# Editing a minibinder against a Mucilaginibacter response regulator

The target is a response regulator receiver domain-containing protein from Mucilaginibacter.

Target sequence: MHETIVIQETDADVMRALTVALELENFIICPIENCKSDYIDLIDQARPHLVMLDYRLSGDNCIDMCRAIKSRFPYLPVIAMSCNSNIHEHFDKAGFDAYIRKPFDLDLLYLIVHKYINKSEKE

Starting binder: SRLREAIQRYKSGGATPEIKREIYEELLELKIEAEEKKRRKEELAANSGGPDKEQNEFAAMLYQNLIELLDQIMARVAQ

Backbone model:
């Protein structure tokens, strides 16, 4: 009921809309404001059930973040959000558990979020 | 903001028709703002060349994606 999602989204307007969409489902949203912040400390303090990362054109920073998160929190699901039409070919080797394509389909967004939050609720 | 306050009331007080209407109206304002920003980027792209044109076209696409997301959230709230 109080599941927390950490989100890194580059576009502030998209971040706001995502926050509303997920808060309407009773999630707590914790933003990563920039890639330079100590997001590992933020995740350690927030103890989220899911992390969503903005996979941009190159994806380099997003992949580095995913690997760092998985290294410290191996059971924490990490999902890529991407406009890239070939994200399906890259997400797995980068360490992501899943991906969500942009533009967002809200029903699909909720389905994927609930699926992976349920996995993280294991004892 | 009014939207954040409405969301908090939604979470604490439930989804009454009044709260849903307030959320819908605030989302509509965001959509109108996004539509205006999209049009501005389309105008800048039409008056630009080279990398600036491509940047403005990409920005317009991002606003279109946001508009589509807002429409879906509004439809869900209206249920």

All structures and binding effects here are computed, not measured.

## Step 1: Ile7Val/Tyr63Leu/Gln72Arg

Q: Is Ile7Val/Tyr63Leu/Gln72Arg predicted to strengthen or weaken binding to the target?

A: Predicted to weaken it. On binder helix 1, Val7 keeps the contacts with target Glu23 and Leu24 and adds Val20. On helix 3, Leu63 gives up tyrosine's faint touch on target Asp13, while Arg72 retains the hydrogen bond to the target backbone at Phe104 but loses the one at Leu106. That lost bond may matter, though the edits cannot be separated.

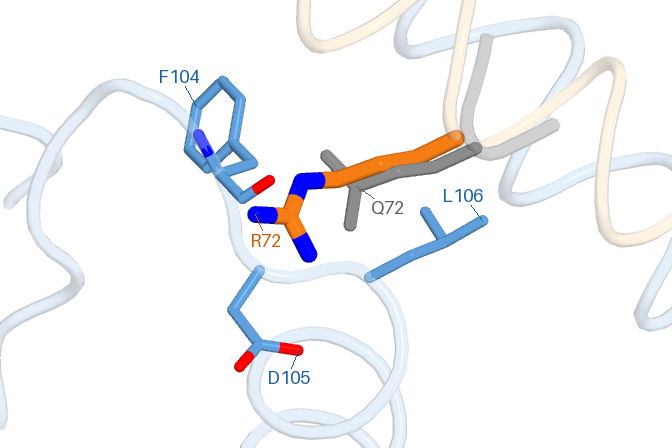
Gln72Arg beside target Phe104, Asp105 and Leu106, with the old side chain gray, the new one orange and target residues blue. Throughout, dashed lines are the polar contacts of just the one model drawn; the text counts only contacts that most of the models share.

## Step 2: Leu69Tyr

Q: In which direction is Leu69Tyr predicted to shift affinity?

A: Downward; affinity likely drops sharply. Both leucine and tyrosine at this helix 3 position pack against target Ala17 and Phe104, so the contacts alone do not explain the loss. A larger ring with a polar hydroxyl may fit this hydrophobic spot poorly.

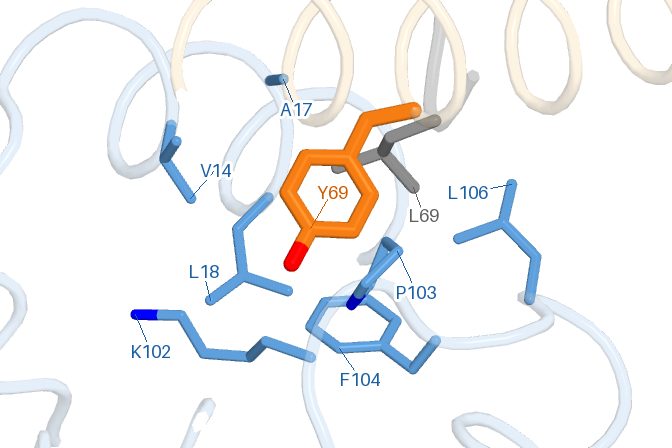
Leu69Tyr among target residues including Ala17, Phe104 and Leu106.

## Step 3: Leu30Val

Q: Should Leu30Val be considered a gain-of-binding variant?

A: No, it is predicted to be neutral. On binder helix 2, Leu30 rests against target Arg16, which the shorter valine no longer reaches. Binder Tyr10 gains a hydrogen bond to the backbone of target Leu24, so either the changes offset each other or neither matters much. The running best keeps leucine.

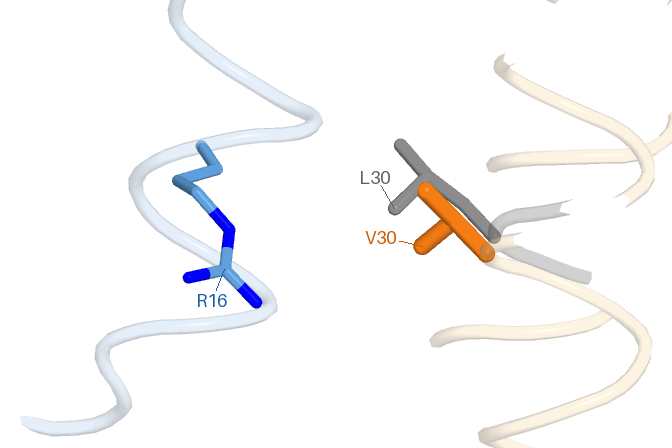
Leu30Val beside target Arg16.

## Step 4: Arg76Lys

Q: Is Arg76Lys predicted to strengthen or weaken binding?

A: Neither; predicted binding stays about the same. Near the end of helix 3, lysine preserves arginine's salt bridge with target Glu25 and its packing on Leu106 and Tyr110, and also meets Leu24. Either long, positive side chain seems to serve, and arginine stays.

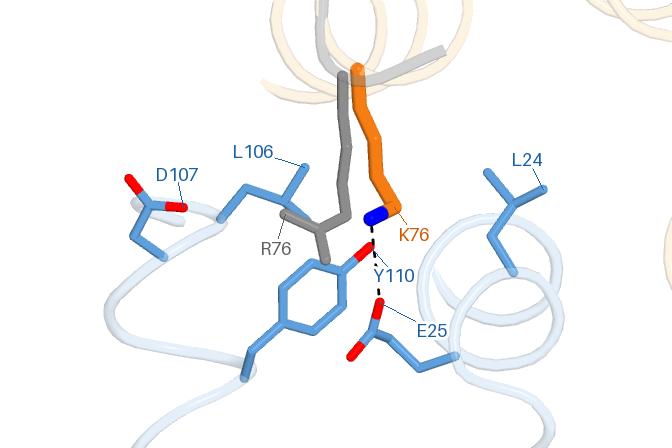
Arg76Lys with target Leu24, Glu25, Leu106 and Tyr110.

## Step 5: Gln72Asn

Q: Which way is Gln72Asn expected to move affinity?

A: Downward; affinity likely falls a long way. Asparagine still touches target Leu106, but the hydrogen bonds from helix 3 to the target backbone at Phe104 and Leu106 disappear. It carries the same amide as glutamine on a chain one carbon shorter, which suggests that reach is the problem.

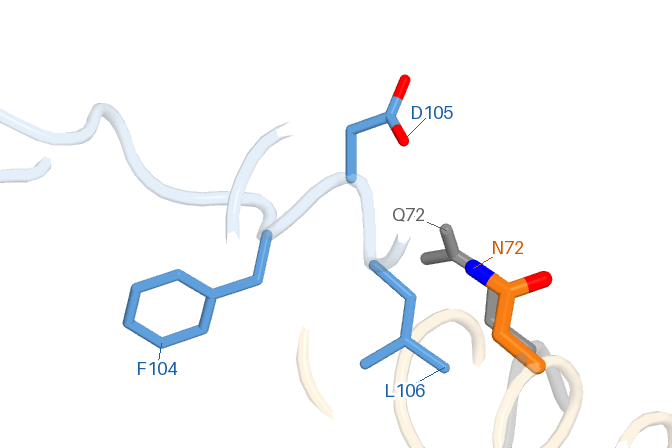
Gln72Asn beside target Phe104, Asp105 and Leu106.

## Step 6: Ile73Ala

Q: Should Ile73Ala count as a gain-of-binding variant?

A: No, it is predicted to lose a great deal of binding. From helix 3, Ile73 packs on target Ala17 and Ala21, whereas alanine only grazes Leu106. The binder shifts, and its Arg76 comes away from target Leu106. Those small target alanines probably leave a hollow that needs a larger hydrophobic partner.

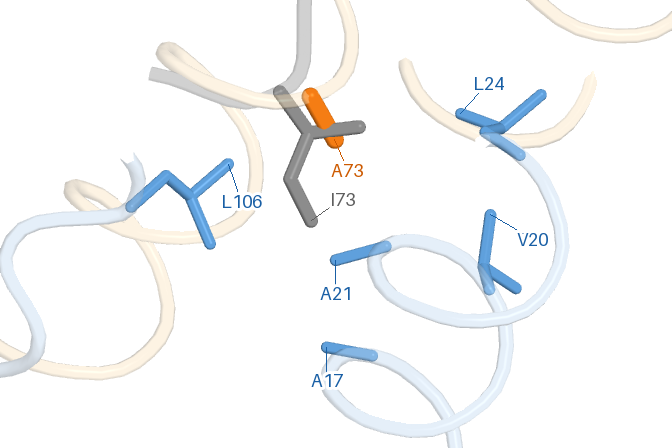
Ile73Ala with target Ala17, Val20, Ala21, Leu24 and Leu106.

## Step 7: Leu70Phe

Q: Is Leu70Phe predicted to strengthen or weaken binding?

A: Predicted to strengthen it. Leu70, on helix 3, hardly reaches target Ala17, while phenylalanine packs against it. The larger ring plausibly fills spare room over this small residue, outweighing the lost contact between binder Ile7 and target Leu24. Leu70Phe is carried forward into the running best.

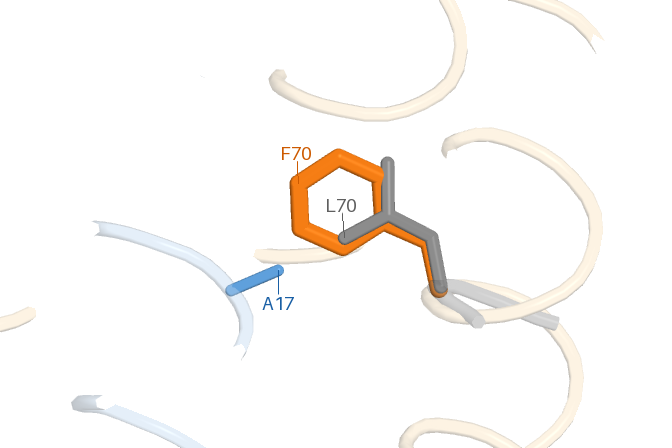
Leu70Phe beside target Ala17.

## Step 8: Arg4Ser

Q: In which direction is Arg4Ser predicted to shift affinity?

A: Neither direction; affinity is likely unchanged. In this design, neither arginine nor serine at this helix 1 position holds a steady contact with the target, so there appears to be little to lose. The edit is not kept.

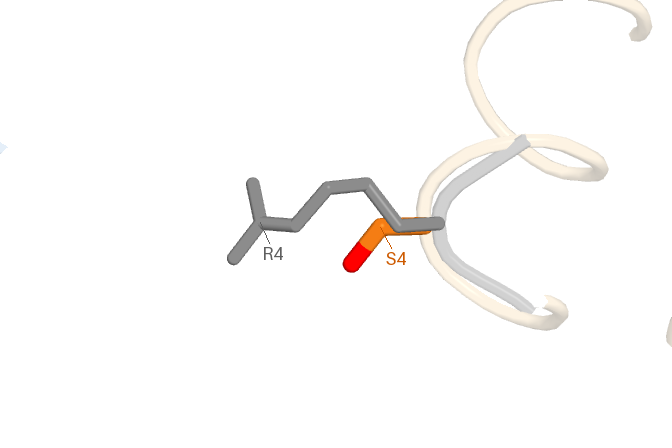
Arg4Ser, with no target residue close enough to draw.

## Step 9: Gln8Phe/Tyr63Lys/Leu66Ala

Q: Should Gln8Phe/Tyr63Lys/Leu66Ala be considered a gain-of-binding variant?

A: Yes, it is predicted to gain binding. On helix 3, Tyr63 only brushes target Asp13, but Lys63 forms salt bridges with Asp11 and Asp13, a natural match for this acidic patch. Ala66 keeps leucine's contact with target Asp13 and adds Val14, perhaps by letting the helix settle closer. Position 8, on helix 1, has no stable target contact before or after.

Elsewhere, binder Ile7 regains target Leu24, binder Leu27 meets target Val20, and binder Lys11 hydrogen-bonds to the backbone of target Glu23. Binder Gln72 loses its bond to target Phe104, and binder Arg76 its packing on target Leu106. The salt bridges are an appealing explanation, but no edit is tested alone. All three join the running best.

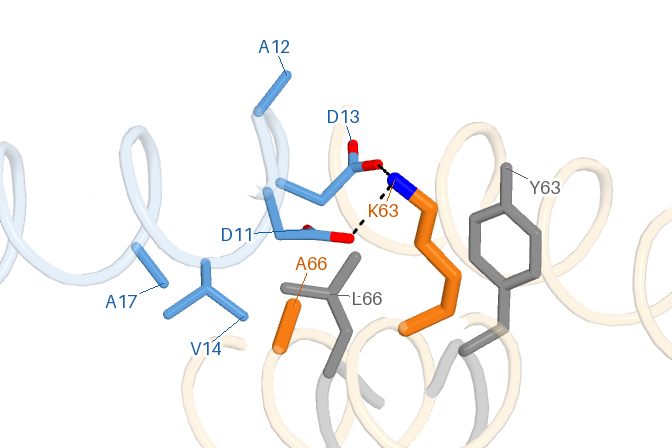
Tyr63Lys and Leu66Ala near target Asp11, Asp13, Val14 and Ala17.

## Step 10: Leu62Phe

Q: Is Leu62Phe predicted to strengthen or weaken binding?

A: Neither; predicted binding is about level. Phenylalanine keeps this helix 3 position against target Asp11 and Lys102 and extends to Cys83, while binder Lys11 loses its hydrogen bond to target Glu23. The site seems to accept extra bulk without rewarding it, and leucine remains.

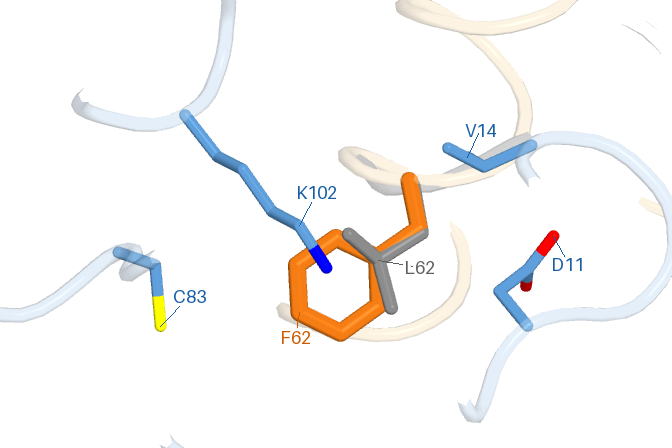
Leu62Phe with target Asp11, Val14, Cys83 and Lys102.

## Step 11: Asn65Phe/Ile73Ala/Arg76Lys

Q: Which way is Asn65Phe/Ile73Ala/Arg76Lys expected to move affinity?

A: Downward; affinity likely drops steeply. The variant cannot be placed reliably on the target, so its contacts are unknown. All three edits lie on helix 3. In the running best, Asn65 engages target Pro103 and the Phe104 backbone, Ile73 packs on target Val20, Ala21 and Leu106, and Arg76 pairs with target Glu25. Ile73Ala is the leading suspect given step 6, and Arg76Lys was neutral alone, but Asn65Phe may contribute.

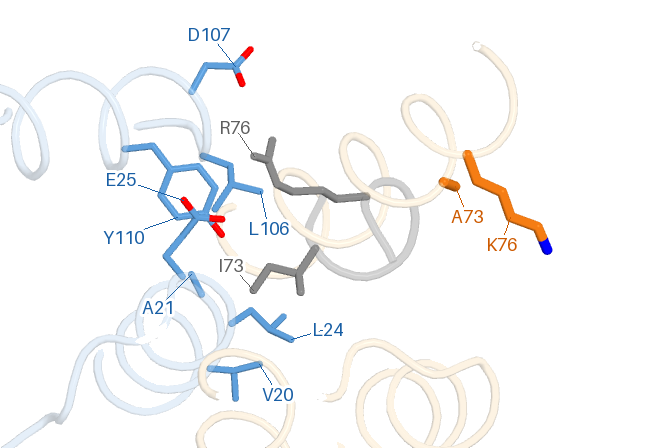
Ile73Ala and Arg76Lys, laid onto the earlier design's pose, near target Val20, Ala21, Glu25, Leu106 and Tyr110.

## Step 12: Arg4Ser/Tyr10Arg/Ile73Ala

Q: Should Arg4Ser/Tyr10Arg/Ile73Ala count as a gain-of-binding variant?

A: No, it is predicted to lose binding. On helix 1, Arg4 by now has a salt bridge with target Glu23, which serine replaces with a hydrogen bond. Arg10 trades tyrosine's packing on target Leu24 for a bond to its backbone. Ala73 leaves target Val20 and Ala21 and only skims Leu24 and Leu106.

Binder Val77 gains target Leu24, but binder Ile7, Lys11 and Met61 each lose contacts. The result fits a need for bulk at position 73, although the other edits may share the cost.

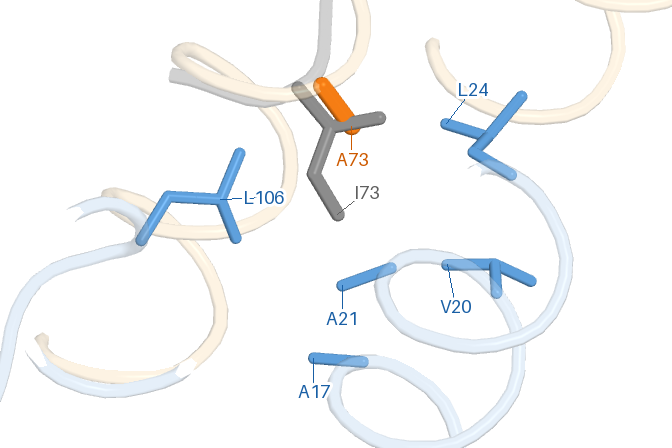
Ile73Ala amid target Ala17, Val20, Ala21, Leu24 and Leu106.

## Step 13: Asn65Trp

Q: Is Asn65Trp predicted to strengthen or weaken binding?

A: Neither; predicted binding hardly moves. Tryptophan on helix 3 keeps the contact with target Pro103 and the hydrogen bond to the Phe104 backbone, and adds packing on Val14, Lys102 and Phe104. Possibly offsetting this, binder Met61 loses target Pro103, and binder Lys11 loses target Glu23 and Asn26. A large ring can evidently fit here, but asparagine stays.

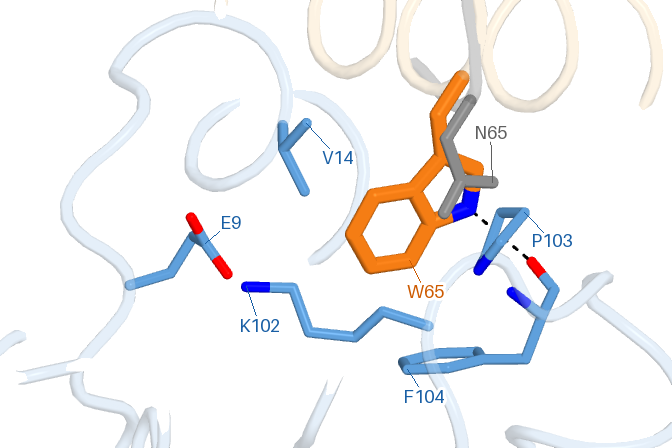
Asn65Trp with target Val14, Lys102, Pro103 and Phe104.

## Step 14: Leu62Asn/Asn65Gln/Ile73Tyr

Q: In which direction is Leu62Asn/Asn65Gln/Ile73Tyr predicted to shift affinity?

A: Downward; affinity likely drops greatly. No dependable binding arrangement emerges for these helix 3 edits. Asn62 removes a hydrophobic side chain from beside target Asp11 and Lys102, and Gln65 lengthens the amide that bonds to target Phe104. Tyr73 may be too large for isoleucine's place among target Val20, Ala21 and Leu106. Any of them could be responsible.

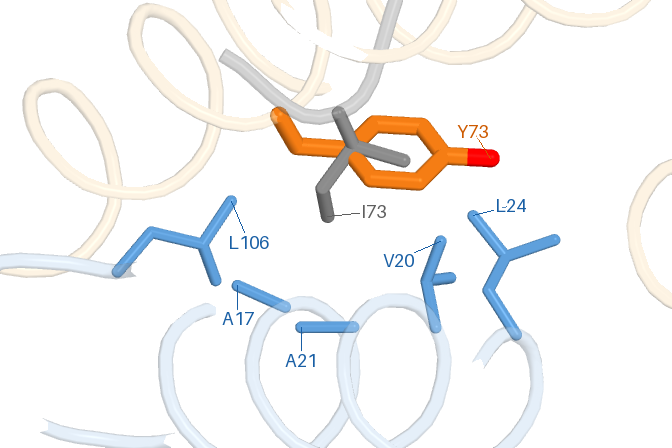
Ile73Tyr with target Ala17, Val20, Ala21, Leu24 and Leu106.

## Step 15: Tyr10Leu/Leu62Lys/Phe70Ser

Q: Should Tyr10Leu/Leu62Lys/Phe70Ser be considered a gain-of-binding variant?

A: No, a large loss of binding is predicted. On helix 1, Leu10 retains just a trace of tyrosine's packing on target Leu24. On helix 3, Lys62 stays on target Asp11 and hydrogen-bonds to Thr10 but leaves Lys102. Ser70 scarcely reaches target Ala17, where phenylalanine covers both Arg16 and Ala17.

Contacts along the target's Pro103 to Asp105 loop also rearrange, with the hydrogen bond to Phe104 passing from binder Asn65 to Gln72. Lost hydrophobic packing is a plausible cause, consistent with step 7, but no single edit can be blamed.

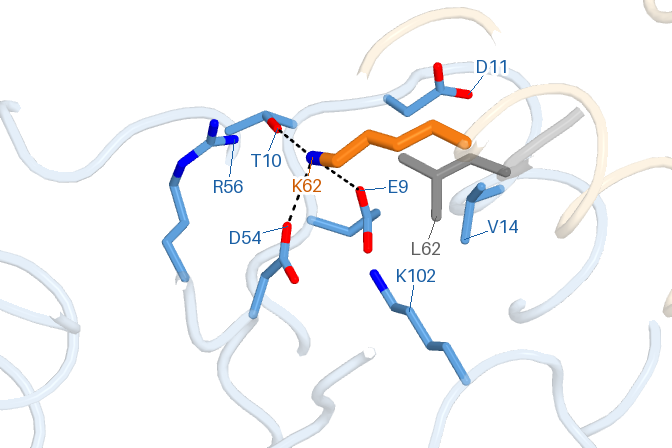
Leu62Lys near target Thr10, Asp11 and Lys102.

## Step 16: Ile23Ser

Q: Is Ile23Ser predicted to strengthen or weaken binding?

A: Predicted to weaken it severely. Binder Ile23, on helix 2, has only a glancing contact with target Leu24, yet the serine variant has no reliable placement on the target. So slight a contact does not explain this. Isoleucine may instead help hold the binder's helices together, a job that small, polar serine would do poorly.

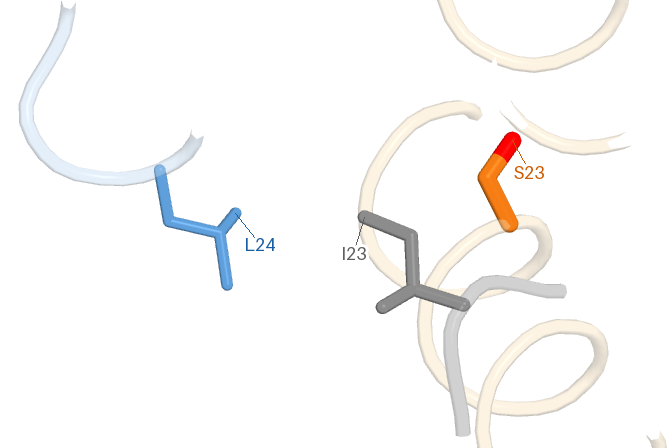
Ile23Ser, laid onto the earlier design's pose, beside target Leu24.

## The final design

The best design overall comes from step 9 and carries Gln8Phe/Tyr63Lys/Leu66Ala/Leu70Phe. It is predicted to bind far better than the starting binder, with a confidently modelled interface.

Final binder: SRLREAIFRYKSGGATPEIKREIYEELLELKIEAEEKKRRKEELAANSGGPDKEQNEFAAMLKQNAIELFDQIMARVAQ

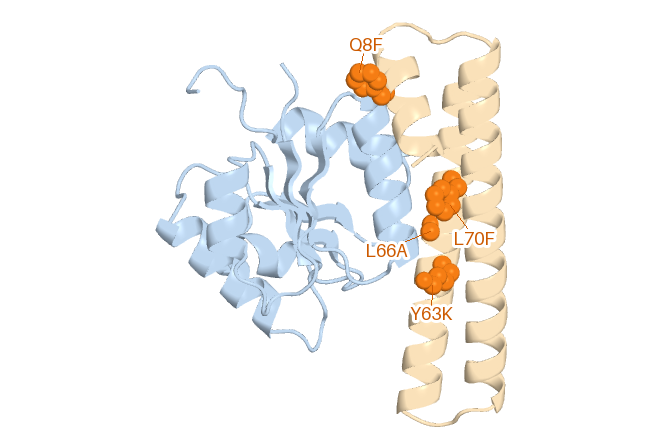
The final complex, with the target pale blue, the binder pale orange and side chains that differ from the start as orange spheres.

## What this target wants

The predictions favor a binder whose helix 3 lays well-sized hydrophobic side chains on the target patch formed by Ala17, Val20, Ala21, Phe104 and Leu106: leucine at 69, phenylalanine at 70 and isoleucine at 73. On helix 1, binder Ile7 and Tyr10 extend this packing to target Leu24.

Around that core, they favor glutamine at binder position 72 to reach the target backbone at Leu106, and arginine or lysine at 76 facing target Glu25. Lysine at 63, facing target Asp11 and Asp13, is favored together with alanine at 66 and phenylalanine at 8, though only as a set.

They disfavor tyrosine at binder position 69, asparagine at 72, alanine at 73 and serine at 23, even though that last position is barely part of the interface. Larger rings at 62 or 65 add contacts but bring no predicted gain.